# Designing a minibinder for a bacterial nucleotidyltransferase domain

A tyrosine at the start of a helix, surrounded by hydrophobic side chains and a charged rim, marked the binding site. The target was a bacterial polymerase beta nucleotidyltransferase domain-containing protein, and the binder was a helical protein of 66 residues.

Target sequence: MTLTAEERDALKQQVVACLRDEPEVRRIVLFGSFVASASPQDVDVAVFQESEEGYLSLALKYRRLLRPVANRIPVDVIPLRAKDATGAFLHEIEQGEVVYVR

Starting binder: NILLEDMAKLLKNFRRVAGSFSPKKFERNYQEFKVGLAKLKAEASPEDKPKVEALQAENEEIKAAQ

Predicted structure:
């Protein structure tokens, strides 16, 4: 699916709208093919947050909250804490676009 | 209700970040996946049970690599 700049902006705003009301969410970064390609296969979403919940519980929660986006394009969500973004994975996120900061 | 393919994606992403957790947090997250996969296997059709077993093995590989 090839996206115009306007469609990309709409998807970015929708991701933010789905997640910004969660009190633990501090930063959202879109990365992967969404930022690197005109025809992305999916939207990779890194959610930096400060909850004490487990990884699977957070991933399932954010996946559920992102259902409106997932109806338009496949979504792959990765909950993180600031300290967890290290090494090679940090490099992928650094190539991404920050769309929300609290 | 989670789909098998969604659990596979979540486990793949857990592997990517597994090395970043403290030992206590890693163990909690590993056990969370272990319980979730056991539930998924119990609910799976006979056709899907081997696929869930493969994900259970992957979770054990992640633990062994830590």
């Amino acid at each position: 699916m090839t996206l115009t700049a306007e469609e990309r902006d709409a998807l970015k705003q929708q991701v933010v709208a789905c997640l910004r009301d969660e009190p633990e969410v501090r930063r959202i970064v879109l990365f992967g093919s969404f930022v690197a390609s005109a025809s992305p296969q999916d939207v990779d979403v890194a959610v930096f947050q400060e909850s004490e919940e487990g990884y699977l519980s957070l991933a399932l929660k954010y996946r559920r909250l992102l259902r409106p986006v997932a109806n338009r394009i496949p979504v792959d969500v990765i909950p993180l804490r600031a300290k967890d973004a290290t090494g090679a994975f940090l490099h992928e996120i650094e190539q991404g676009e920050v769309v929300y900061v609290r | 209700n989670i789909l098998l393919e969604d659990m596979a994606k979540l486990l793949k992403n857990f592997r990517r970040v597994a090395g970043s957790f403290s030992p206590k947090k890693f163990e909690r997250n590993y056990q969370e996946f272990k319980v979730g996969l056991a539930k998924l296997k119990a609910e799976a059709s006979p056709e899907d049970k081997p696929k869930v077993e493969a994900l259970q093995a992957e979770n054990e590989e992640i633990k062994a690599a830590q």

All structures were predicted by computation, and all outcomes were calculated from their interfaces rather than measured. Each round made one or more replacements in the baseline, the best binder so far, and was compared with it.

## Around the target's Tyr55

Round 1 made the replacement Glu32Asp in the binder's second helix. The glutamate had rested against target Gly54 and Leu56, hydrogen-bonding to the backbone of Tyr55, Leu56 and Ser57 and to the Ser57 side chain. Predicted binding was about the same, and the baseline stood. Aspartate kept only the Leu56 packing, but its negative charge may still have suited the partially positive amino end of the target helix.

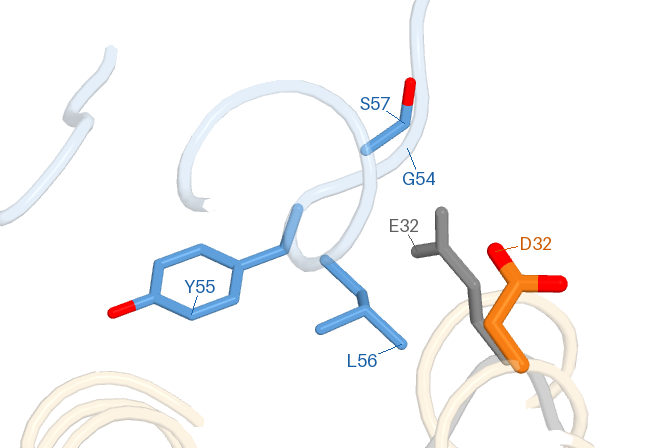
Glu32Asp is shown with the old side chain gray, the new one orange, and target Gly54, Tyr55, Leu56 and Ser57 blue. Each close-up shows one of several predicted models, with close polar atoms joined by dashes; some don't hold up in repeat predictions, and the text doesn't count them.

In round 2, Val17Gln replaced a first-helix valine that lay against target Tyr55, Leu80 and Phe89. The modelled complex was about as stable as before, so valine stayed. Glutamine lost Leu80 but added a hydrogen bond to Tyr55, perhaps an even trade.

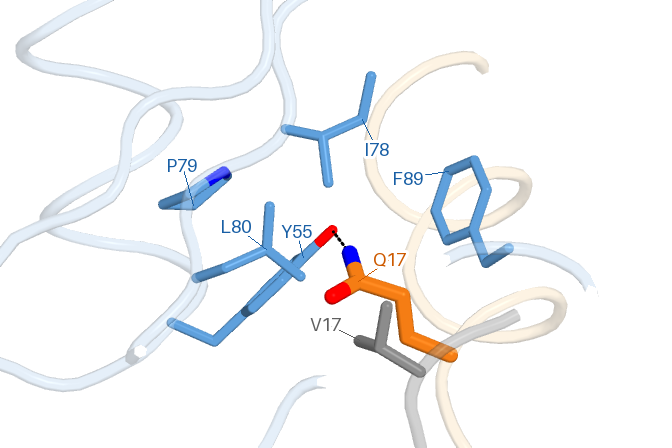
Val17Gln is shown with target Tyr55, Ile78, Leu80 and Phe89.

Round 3 tried Glu32Leu, again replacing the glutamate that capped the target helix. This was predicted to destabilize the complex severely. The binder could not be placed reliably, so its contacts were unknown, although a leucine side chain offers neither charge nor hydrogen bonds.

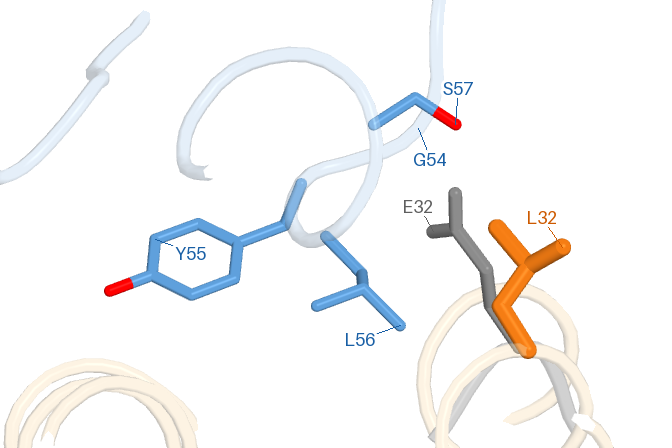
Glu32Leu is shown with target Gly54 through Ser57.

Round 4 exchanged the same capping residue through Glu32Thr. Predicted binding was far weaker. Threonine touched only target Leu56, which also lost its contact with binder Met7. A short, neutral side chain apparently could not stand in for the carboxylate.

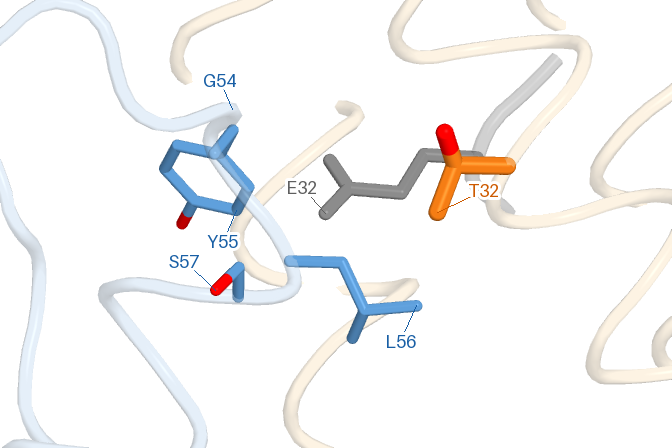
Glu32Thr appears beside target Gly54 through Ser57.

In round 5, Glu32Asn put an amide at the cap. The replacement was predicted to impair binding, and Glu32 remained. Asparagine merely grazed target Leu56, and binder Met7 again lost that contact. Since the similarly sized aspartate had been tolerated, negative charge seemed to matter more than length.

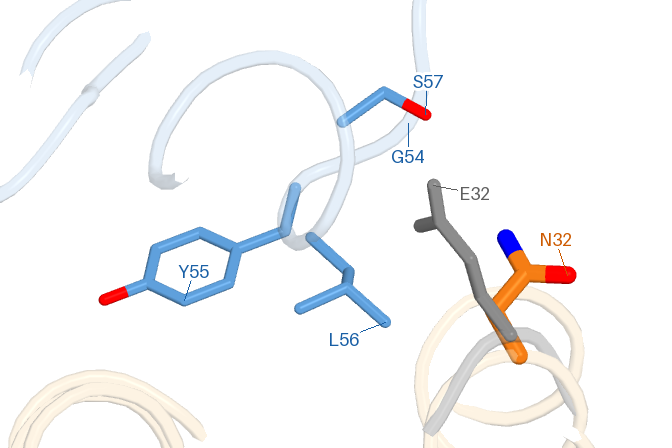
Glu32Asn appears beside target Gly54 through Ser57.

Round 6 combined Phe21Arg, in the binder's loop, with Phe33Ile, in its second helix. Both rings had leaned on target Tyr55, and Phe33 on Leu56 as well. The pair was predicted to destabilize the complex greatly and was dropped. Arginine formed a salt bridge with target Asp84 but left Tyr55, as did binder Val17, while isoleucine kept only Tyr55. Poorer enclosure of the tyrosine was a likely cause, though neither replacement could be blamed alone.

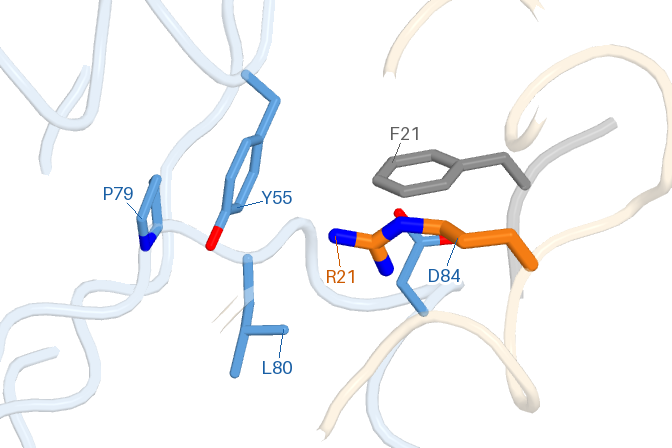
Phe21Arg is shown with target Tyr55, Pro79, Leu80 and Asp84.

Round 7 introduced Asn29His in the second helix, where asparagine had touched target Tyr55 and hydrogen-bonded to its backbone. Predicted binding was stronger, and this variant became the baseline. Histidine preserved those contacts and reached target Gly54, while binder Lys9 gained a salt bridge with target Asp76. The ring may have fitted this baseline more snugly.

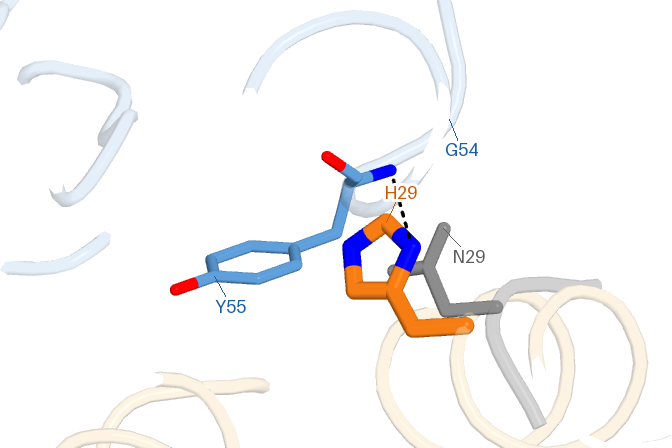
Asn29His is shown with target Gly54 and Tyr55.

## The charged rim and neighboring hydrophobic patch

In round 8, Lys25Glu reversed the charge of a second-helix lysine near target Arg81. It was predicted to improve binding and was carried forward. Glutamate formed salt bridges with target Arg81 and Lys83, although the bridge from binder Lys9 disappeared. Relief of repulsion between positive charges could have explained the gain, with or without help from the new bridges.

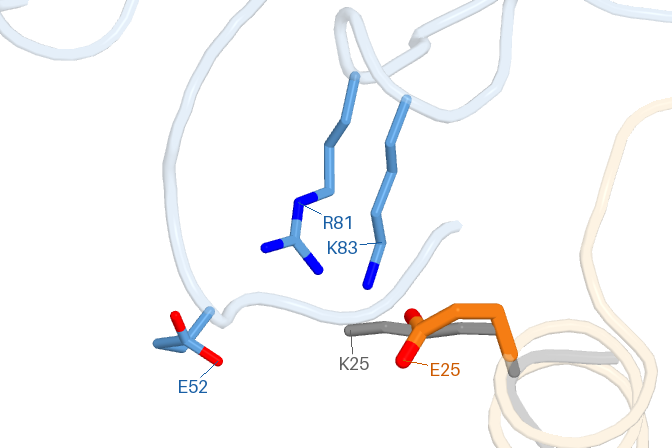
Lys25Glu is shown with target Glu52, Arg81 and Lys83.

Round 9 paired Phe14Trp with Val17Phe in the first helix. Both original residues had contacted target Tyr55, and the valine also met Ile78 and Phe89. Predicted binding became much weaker, so neither was kept. Tryptophan found no stable partner, and the new phenylalanine touched target Phe31, Ile78 and Phe89 but not Tyr55. Binder His29 also lost its hydrogen bond. Together, the larger side chains probably disrupted the fit around the tyrosine.

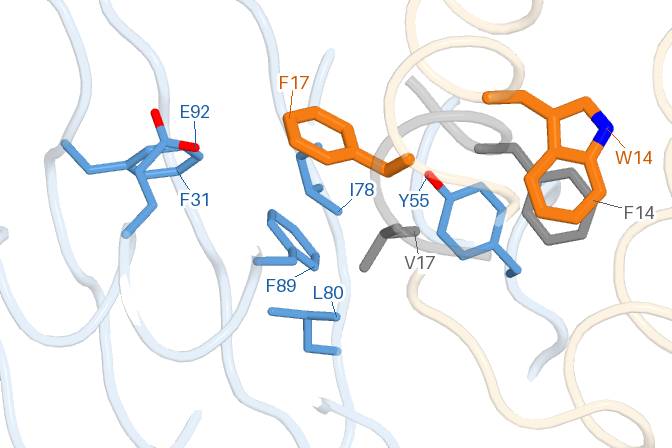
Phe14Trp and Val17Phe are shown with target Phe31, Tyr55, Ile78 and Phe89.

## Along the target helix toward Arg63

Round 10 tested Glu5Tyr at a first-helix position with no lasting target contact. Predicted binding hardly moved, and the baseline was retained. The tyrosine only brushed target Arg63, presumably too lightly to matter.

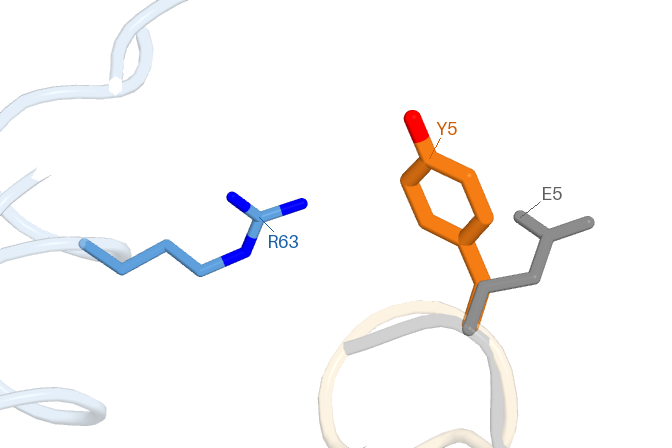
Glu5Tyr is shown with target Arg63.

Round 11 combined Glu5Tyr with Leu10Ala, shortening a first-helix leucine that had pressed against target Leu56, Ala59 and Leu60. The pair was predicted to stabilize the complex, and both entered the baseline. Alanine made only faint contacts, but binder Leu3 now met target Leu60, binder Ile2 shifted to target Arg67, and binder Asp6 gained a salt bridge with that arginine. Because Glu5Tyr alone had been neutral, Leu10Ala probably drove the gain, perhaps by letting the helices settle together differently.

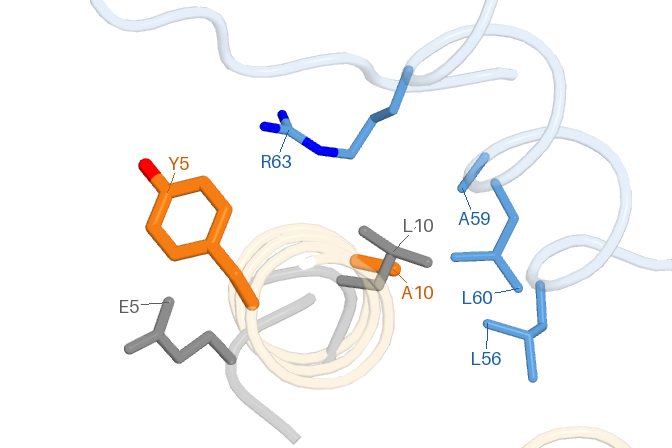
Leu10Ala and Glu5Tyr are shown with target Leu56, Ala59, Leu60 and Arg63.

## The loops and strand flanking Tyr55

In round 12, Arg28Ile replaced a second-helix arginine that hydrogen-bonded to the backbone of target Glu52 and sat near target Arg81. Predicted binding was essentially unchanged, and arginine stayed. Isoleucine made no persistent contact, binder His29 lost its hydrogen bond, and binder Glu25 regained a bridge to target Lys83. Better electrostatics may have offset the lost bonds.

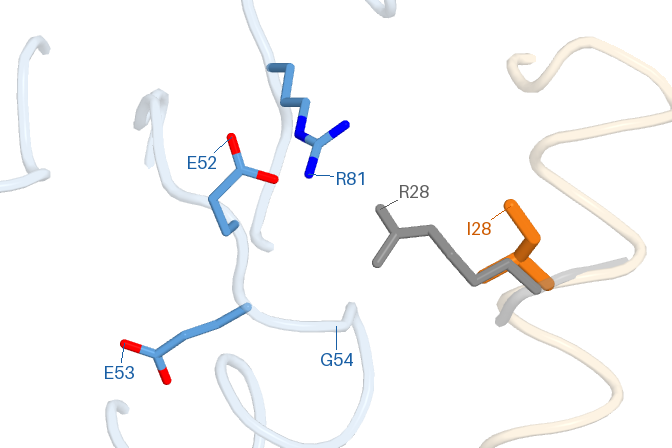
Arg28Ile is shown with target Glu52, Glu53, Gly54 and Arg81.

Round 13 made Glu25Gln, neutralizing a glutamate that in this baseline only skimmed target Arg81 and Lys83. The replacement was predicted neither to improve nor to impair binding and was not adopted. Glutamine lightly touched target Arg81 and Asp84. Its tolerance suggested that removing the lysine had mattered more in round 8 than forming salt bridges.

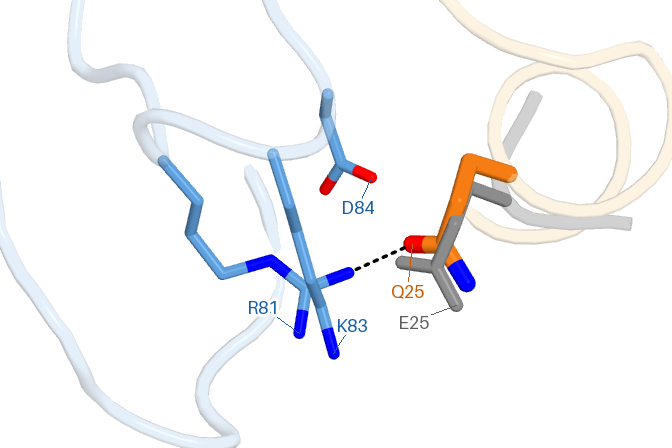
Glu25Gln is shown with target Arg81, Lys83 and Asp84.

In round 14, Phe33Trp enlarged the ring lying against target Tyr55 and Leu56. Predicted stability was similar, leaving phenylalanine in place. Tryptophan kept the same partners, so this position apparently had room for either aromatic.

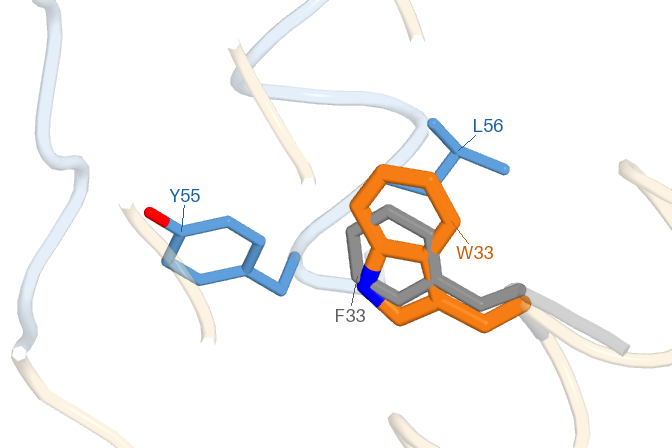
Phe33Trp is shown with target Tyr55 and Leu56.

Round 15 tried Asn13Met in the first helix, where asparagine had contacted Asp76 and Ile78 on a target strand and hydrogen-bonded to Asp76. Predicted binding held level, and the baseline stood. Methionine retained the packing without the hydrogen bond, and binder Arg16 lost a salt bridge with target Asp44. Packing seemed sufficient here.

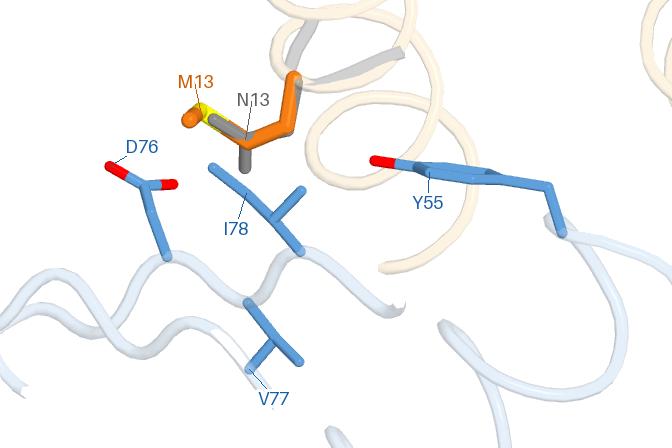
Asn13Met is shown with target Tyr55, Asp76, Val77 and Ile78.

Round 16 joined Tyr5Asp with His29Asn. The tyrosine had grazed target Arg63, and the histidine had engaged target Gly54 and Tyr55. Little change in binding was predicted, and neither replacement was kept. Aspartate had no consistent partner, while asparagine held Tyr55 and its backbone but lost Gly54. The contacts did not explain why undoing round 7 cost nothing; the accompanying replacement or the altered baseline may have compensated.

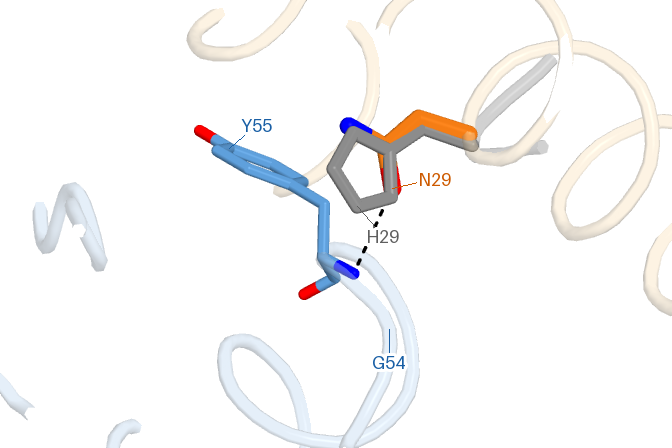
His29Asn is shown with target Gly54 and Tyr55.

## The whole interface

The best design in the series came from round 11 and carried Glu5Tyr, Leu10Ala, Lys25Glu and Asn29His. Its predicted binding was far stronger than that of the starting binder, and its interface was modelled with confidence.

Final binder: NILLYDMAKALKNFRRVAGSFSPKEFERHYQEFKVGLAKLKAEASPEDKPKVEALQAENEEIKAAQ

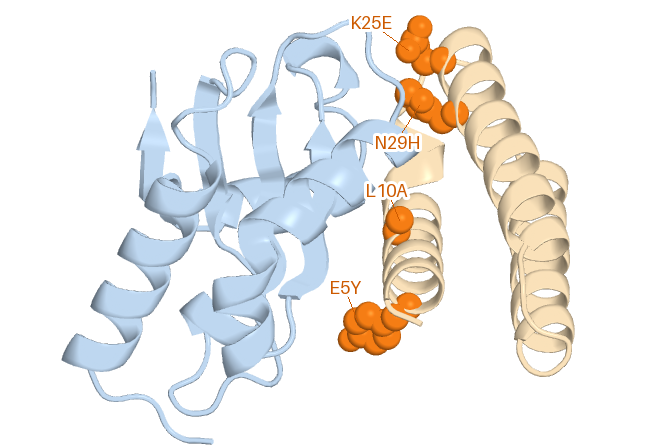
The final complex is shown with the target pale blue, the binder pale orange, and side chains that differ from the start as orange spheres.

The predictions favored a binder that enclosed target Tyr55 with Phe14, Val17, Phe21, His29 and Phe33, and presented an acidic residue at position 32 to the start of the tyrosine's helix. The binder tolerated glutamine at 17 and tryptophan at 33, while histidine's advantage at 29 appeared to depend on context. A small residue at 10, tested only alongside Tyr5, and an acidic or neutral polar residue at 25 were also favored. Binder positions 5, 13 and 28 accepted the alternatives tried.

The choices to avoid, according to the predictions, were a neutral side chain at 32, a lysine at 25 facing target Arg81, joint enlargement of 14 and 17, and joint loss of the aromatic rings at 21 and 33.